# Side-chain replacements in a nanobody against a helix-turn-helix regulator

The starting design is a 125-residue nanobody, modelled with CDR2 and CDR3 set against a helix-turn-helix transcriptional regulator from Alphaproteobacteria.

Target sequence: MLTPALSRAARALLDWSQEQLAEASHLGLSTVRDFERGRRVPSHNNLAGIERALRDAGIDFTPENGGGAGVRFRVRADGAQGEH

Starting nanobody: QVQLQESGGGLVQAGGSLRLSCTTSGFVSSIKAVSWFRQAPGEEREFVGAILSRSGRTYYADSVKGRFTISRDNAKNTFYLQMNSLKTEDTAVYYCAAALKFTGIFDLPERWDYWGQGTQVTVSS

Folding the sequences together gives this model.
Amino acid sequence: MLTPALSRAARALLDWSQEQLAEASHLGLSTVRDFERGRRVPSHNNLAGIERALRDAGIDFTPENGGGAGVRFRVRADGAQGEH
Amino acid sequence: QVQLQESGGGLVQAGGSLRLSCTTSGFVSSIKAVSWFRQAPGEEREFVGAILSRSGRTYYADSVKGRFTISRDNAKNTFYLQMNSLKTEDTAVYYCAAALKFTGIFDLPERWDYWGQGTQVTVSS
């Protein structure tokens, strides 16, 4: 499940403002801001929309396999950017 | 509108160094990222590296990591590619490109909105 921390981390990788994420998610700025501040839990559809916008922008969310959840770019390690 | 112009290409011996410049003009405040790509004859354009305008964070292709460094001079609206420890396989036309929106799919040329005309780098053995 997308968390405020994961959303902030994904935006940092993309160098996106909250306004850019809101635009990509088709949501108001206040919806994204309040979610990332931990002030309000978005509806299921809004949360899915934020996650989809981040995935469409090339973000993968690393599953919890005993090491905790994380974020990374989806592109292969030997491709353009490497995994380091 | 954004315009980019590369310079600094030339002939260099293997093991040598070369610095390329990419000067940006026009609506430069709209640029969210600048990248370098290269293209050898008969091959597709290959991502080399990128720098993000807001954070200054850089990303590099594995083939150049540790040898190439991207930097910028905001006062001159200029981005640099410092290429060290050059190899013959680095021979290519080098392009800079700018994006109005950075995405995690930055190794694809179609994700970049504006392109320079390219500068030739030739590494001899």

All structures and binding outcomes here are computed predictions, not measurements. Numbering runs sequentially along each chain, without an antibody scheme.

CDR2 gathers around the target's loop residue D15: binder L52 rests against it, while R54 and S55 hydrogen-bond to it. Binder Y59 bonds to the backbone of target L13 and touches target F73.

In CDR3, K101 lies against target W16, and F102 contacts target L14 and F73 while its backbone bonds to W16. Binder T103, G104 and I105 run along target A57 and G58, and binder F106 meets target F73 and Q81. Each mutant is compared with its parent, the best design up to that point.

## R57S

The R57S form of the binder is predicted to grip the target about as tightly as the parent. The arginine only grazes target A12 and L13, and serine makes no lasting contact, so little seems to be lost in this setting. The parent keeps R57.

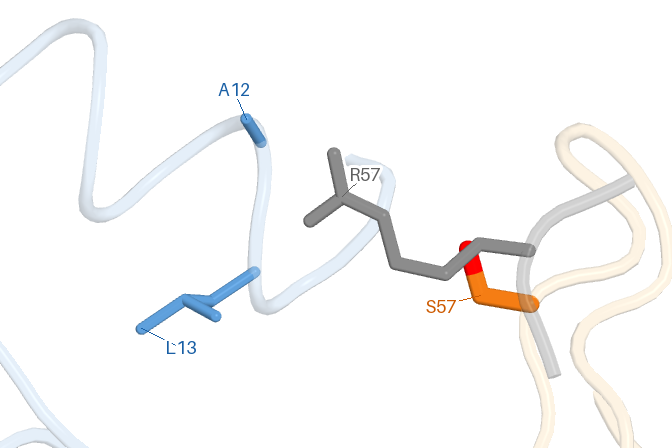
R57S near target A12 and L13, with the old side chain gray, the new one orange and target residues blue. These views use one predicted model apiece and draw its polar contacts as dashes; the text goes by what most predictions agree on, which may be fewer bonds.

## K101I

For K101I, predicted binding to the target is higher. Both side chains lie against target W16. Isoleucine probably suits the indole better because it offers a compact hydrocarbon surface with no charge to keep solvated. The replacement is carried forward.

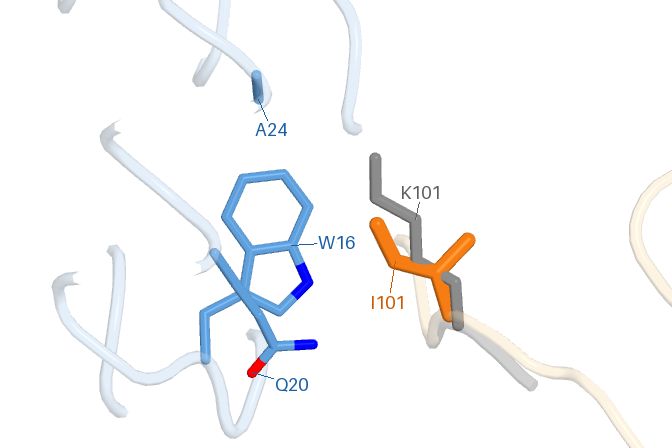
K101I with target W16, Q20 and A24.

## F106I

In the F106I mutant, modelled recognition of the target is poorer. The parent's phenylalanine sits against target F73, whereas the mutant cannot be placed reliably. Losing a contact between aromatic rings is a plausible cause, and F106 stays.

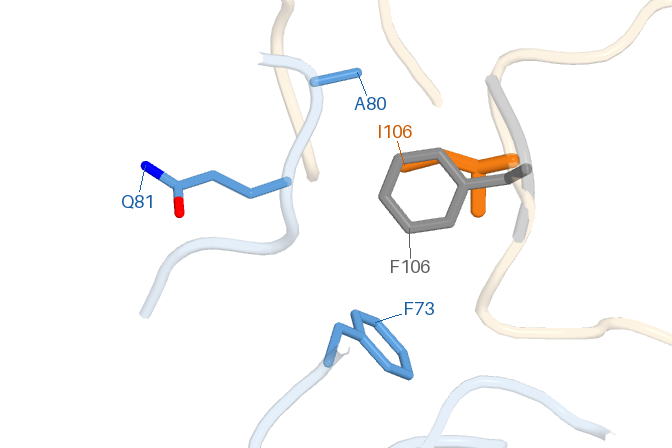
F106I with target F73, A80 and Q81.

## L52I

The binder bearing L52I is predicted to underperform the parent. Either isomer touches target D15, but nearby binder R54 rearranges. It gains a salt bridge to D15 while losing its packing and backbone hydrogen bond there, along with its bond to the target W16 backbone. Branching closer to the main chain may disturb the fit of CDR2, so L52 stays.

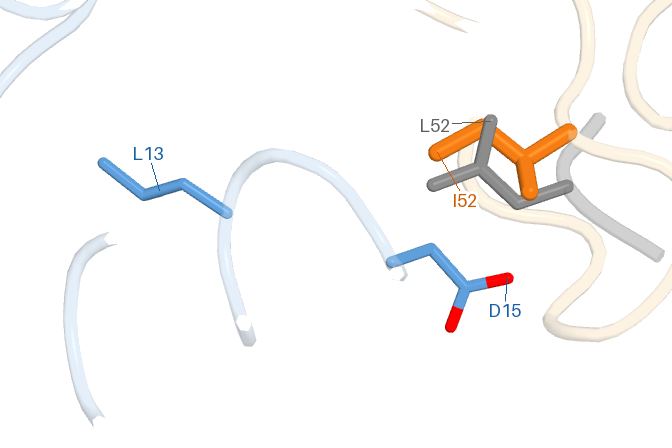
L52I beside target L13 and D15.

## I105Q

I105Q comes out as a computed improvement on the parent. Isoleucine lay against target G58; glutamine reaches target R76, and the binder resettles. Binder D107 forms a salt bridge with R76, binder F106 meets target G82, and binder R54 touches target S17 while giving up its bond to the W16 backbone. The benefit may come from this wider rearrangement, and Q105 joins the parent.

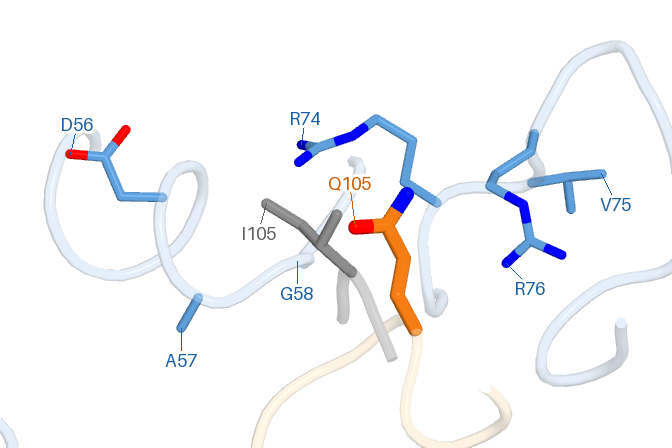
I105Q with target D56 to G58 and R74 to R76.

## L52N

The L52N form is expected to hold the target far less tightly. Leucine rested against target D15, and with asparagine no dependable arrangement emerges. Although its neighbor is an acid, this position seems to need a nonpolar side chain. The parent is unchanged.

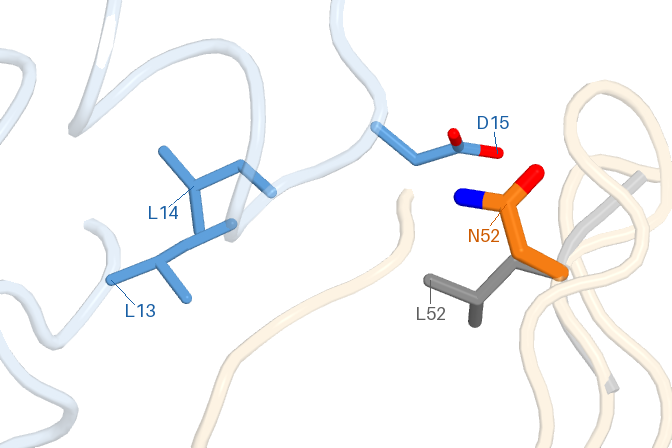
L52N laid onto the parent's pose, with target L13, L14 and D15.

## R54S

For R54S, computed binding is much lower. Arginine hydrogen-bonds with target D15 and lies across D15 and S17, while serine scarcely reaches D15. The binder moves, and CDR3 loses its contacts with target R76 and G82, including the salt bridge. R54 appears to steady the whole orientation and is retained.

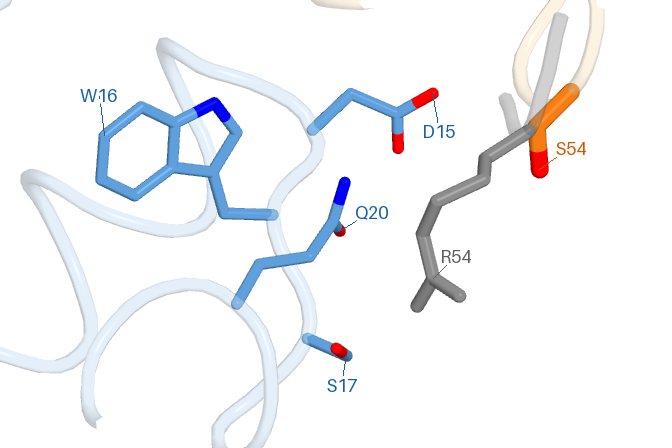
R54S with target D15, W16, S17 and Q20.

## F106Y

With F106Y, predicted recognition is poorer. The ring still meets target F73 but no longer G82, and binder Q105 comes away from target R76. The added hydroxyl may be hard to accommodate here, and the replacement is dropped.

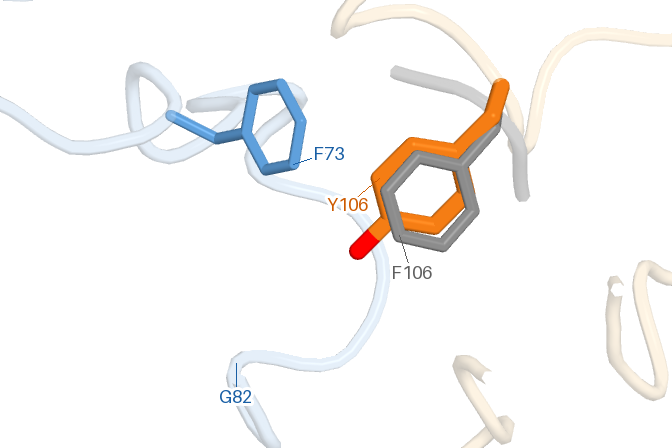
F106Y beside target F73 and G82.

## L52F

The binder bearing L52F falls far below the parent in predicted binding. Leucine's contact with target D15 gives way to a complex too uncertain to interpret. Taken with isoleucine and asparagine, this suggests that the site selects for leucine's size and shape as well as its hydrophobicity. L52 remains.

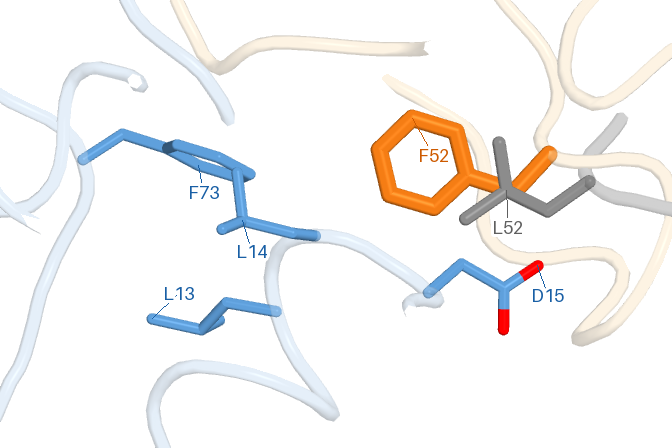
L52F with target L13, L14, D15 and F73.

## R57S on the K101I/I105Q parent

Made on this parent, R57S is a large predicted regression. Again, a glancing contact with target A12 and L13 disappears, but now the binder changes position, and its R54 trades a hydrogen bond to the target D15 backbone for one to that of W16. The local contacts hardly explain so large a loss; perhaps this parent's orientation depends more on R57, which stays.

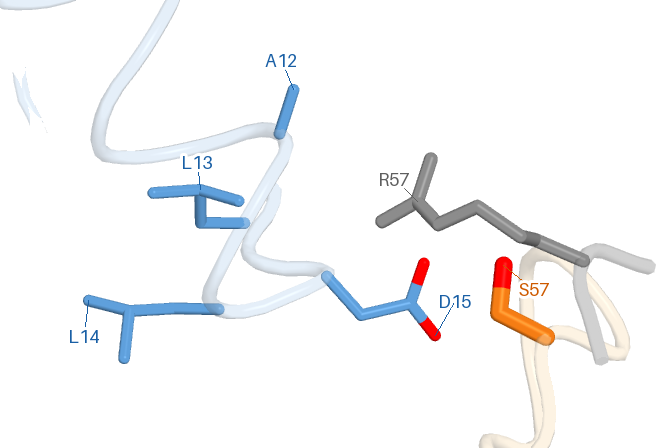
R57S with target A12, L13, L14 and D15.

## F102V

The F102V form is modelled to grip much less tightly. Valine keeps the contact with target L14 and the backbone bond to target W16, but no longer reaches F73. Binder R54 also gains a bond to the W16 backbone and comes near the like-charged target R11. The ring's span from L14 to F73 is probably what matters, and F102 is kept.

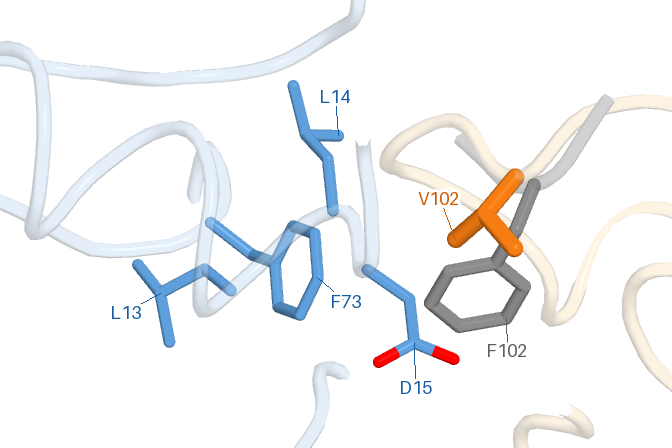
F102V with target L13, L14, D15 and F73.

## K32V

For K32V, expected binding is far lower. This CDR1 lysine only brushes target D15 and Q20, and the mutant has no trustworthy placement, so direct contacts do not explain the result. The lysine may support the loops or complement the charge of D15, and it stays.

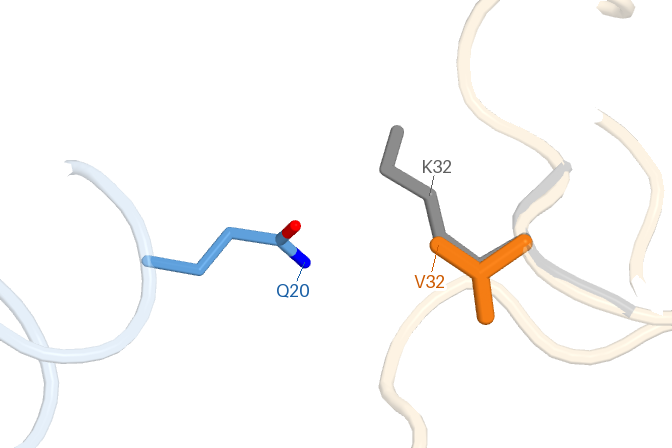
K32V laid onto the parent's pose, near target Q20.

## R54K

In the R54K mutant, computed recognition is poorer. Lysine preserves the packing and its own backbone bond to target D15, but loses the bond to that residue's backbone and the contact with S17. Binder Q105 and F106 also let go of target R76 and G82, respectively. Length and charge seem to recover only part of what arginine provides, and R54 remains.

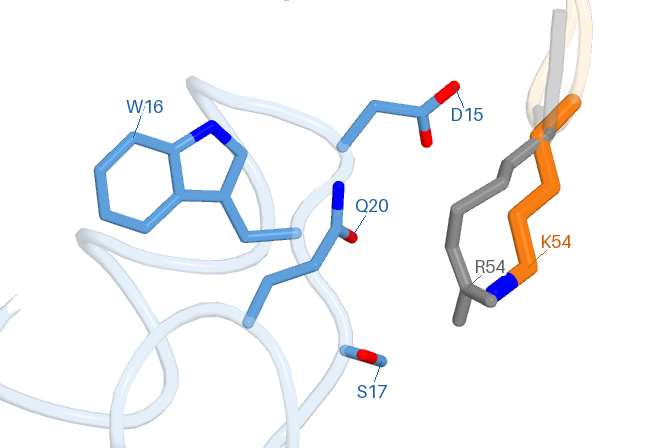
R54K with target D15, W16, S17 and Q20.

## L108W

The binder bearing L108W is expected to do worse than the parent. Both residues at this CDR3 position touch target R76, but with tryptophan present, binder Q105 loses its own contact there. The bulky indole may compete for that space, and it is not kept.

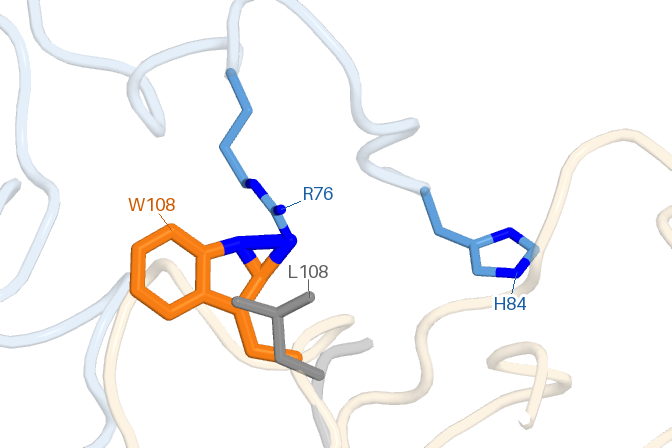
L108W near target R76 and H84.

## F106V

F106V is a steep step down from the parent in predicted binding. Phenylalanine contacted target F73 and G82; with valine, the binder's position is uncertain. As with isoleucine, a branched aliphatic group seems unable to stand in for the flat ring. F106 stays.

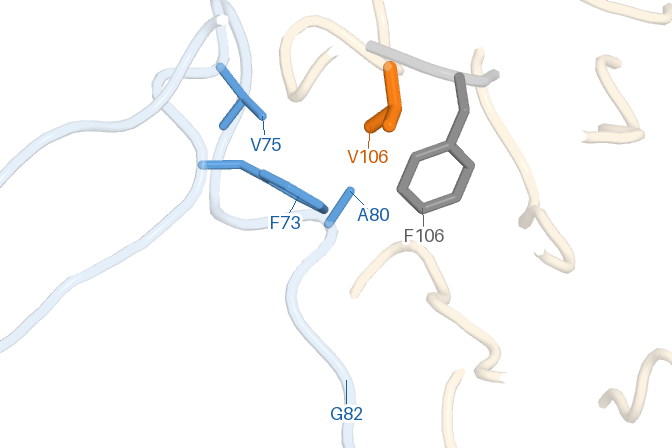
F106V with target F73, V75, A80 and G82.

## Y59L

The Y59L form is predicted to grip the target more tightly. Tyrosine lay against target F73, whereas leucine touches target E83. Binder R57 settles onto target L13 and binder R54 onto target W16, although R54 loses its bond to the D15 backbone and binder Q105 leaves target R76. The smaller side chain may let CDR2 seat more closely. L59 is carried forward.

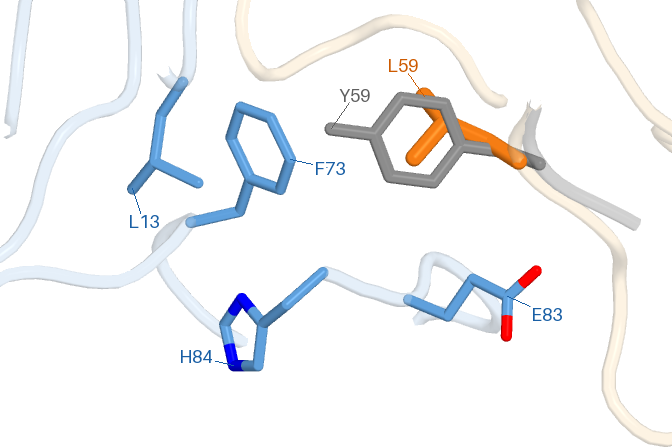
Y59L with target L13, F73, E83 and H84.

## L59D

For L59D, modelled binding is much lower. The contact with target E83 disappears, aspartate finds no stable partner, and the binder is displaced. Repulsion between the carboxylates and loss of nonpolar surface are both plausible causes. The parent keeps L59.

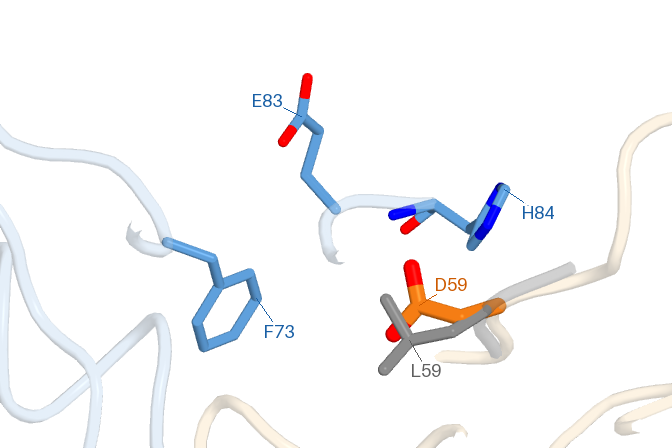
L59D with target F73, E83 and H84.

## Q105Y

In the Q105Y mutant, predicted recognition is better. In this parent, glutamine only skims target D56, A57, G58 and R74, while tyrosine lies against A57, G58 and R74. Its broad ring probably covers this patch better than a flexible amide can. The replacement is kept.

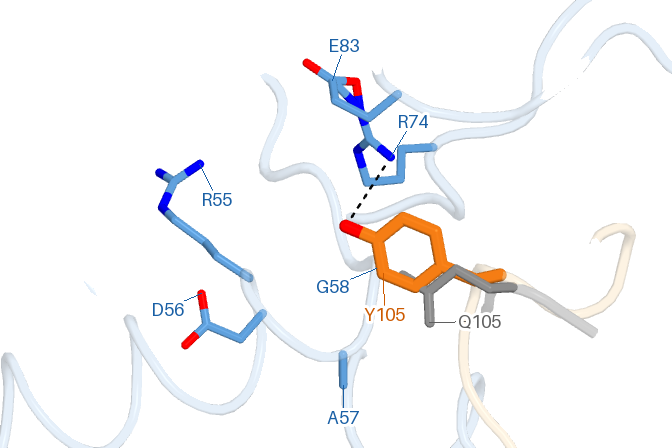
Q105Y with target R55 to G58, R74 and E83.

## K101I/Y59L/I105Y

The best design of the series carries K101I/Y59L/I105Y. Its predicted binding is far better than that of the start, and its interface is modelled with confidence.

Final nanobody: QVQLQESGGGLVQAGGSLRLSCTTSGFVSSIKAVSWFRQAPGEEREFVGAILSRSGRTLYADSVKGRFTISRDNAKNTFYLQMNSLKTEDTAVYYCAAALIFTGYFDLPERWDYWGQGTQVTVSS

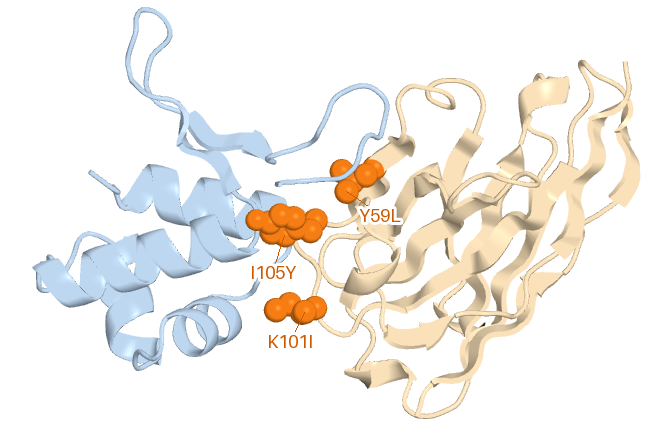
The final complex, with the target pale blue, the binder pale orange and side chains that differ from the start as orange spheres.

## What this target wants from a binder

The predictions favor a closely fitted CDR2 around target D15, with leucine at binder position 52 and arginine at 54. Binder S55 also hydrogen-bonds there but is never varied. Binder R57 ends up bonding to the backbone of target A12 and L13. At binder position 59, leucine is preferred to tyrosine and strongly to aspartate, though it is not among the final design's main contacts.

In CDR3, they favor nonpolar and aromatic surfaces: isoleucine at 101 against target W16, phenylalanines at 102 and 106 against target F73, and tyrosine at 105 over target A57, G58 and R74. Binder T103 and G104, both untested, hold target A57 through packing and a backbone hydrogen bond.

They disfavor reshaping binder L52, shortening R54, replacing either of those phenylalanines with a small branched residue, adding a hydroxyl at 106 or putting tryptophan at 108. Lightly touching residues also deserve care: replacing binder K32 costs a great deal of predicted binding, and R57S is neutral in one parent but very costly in another.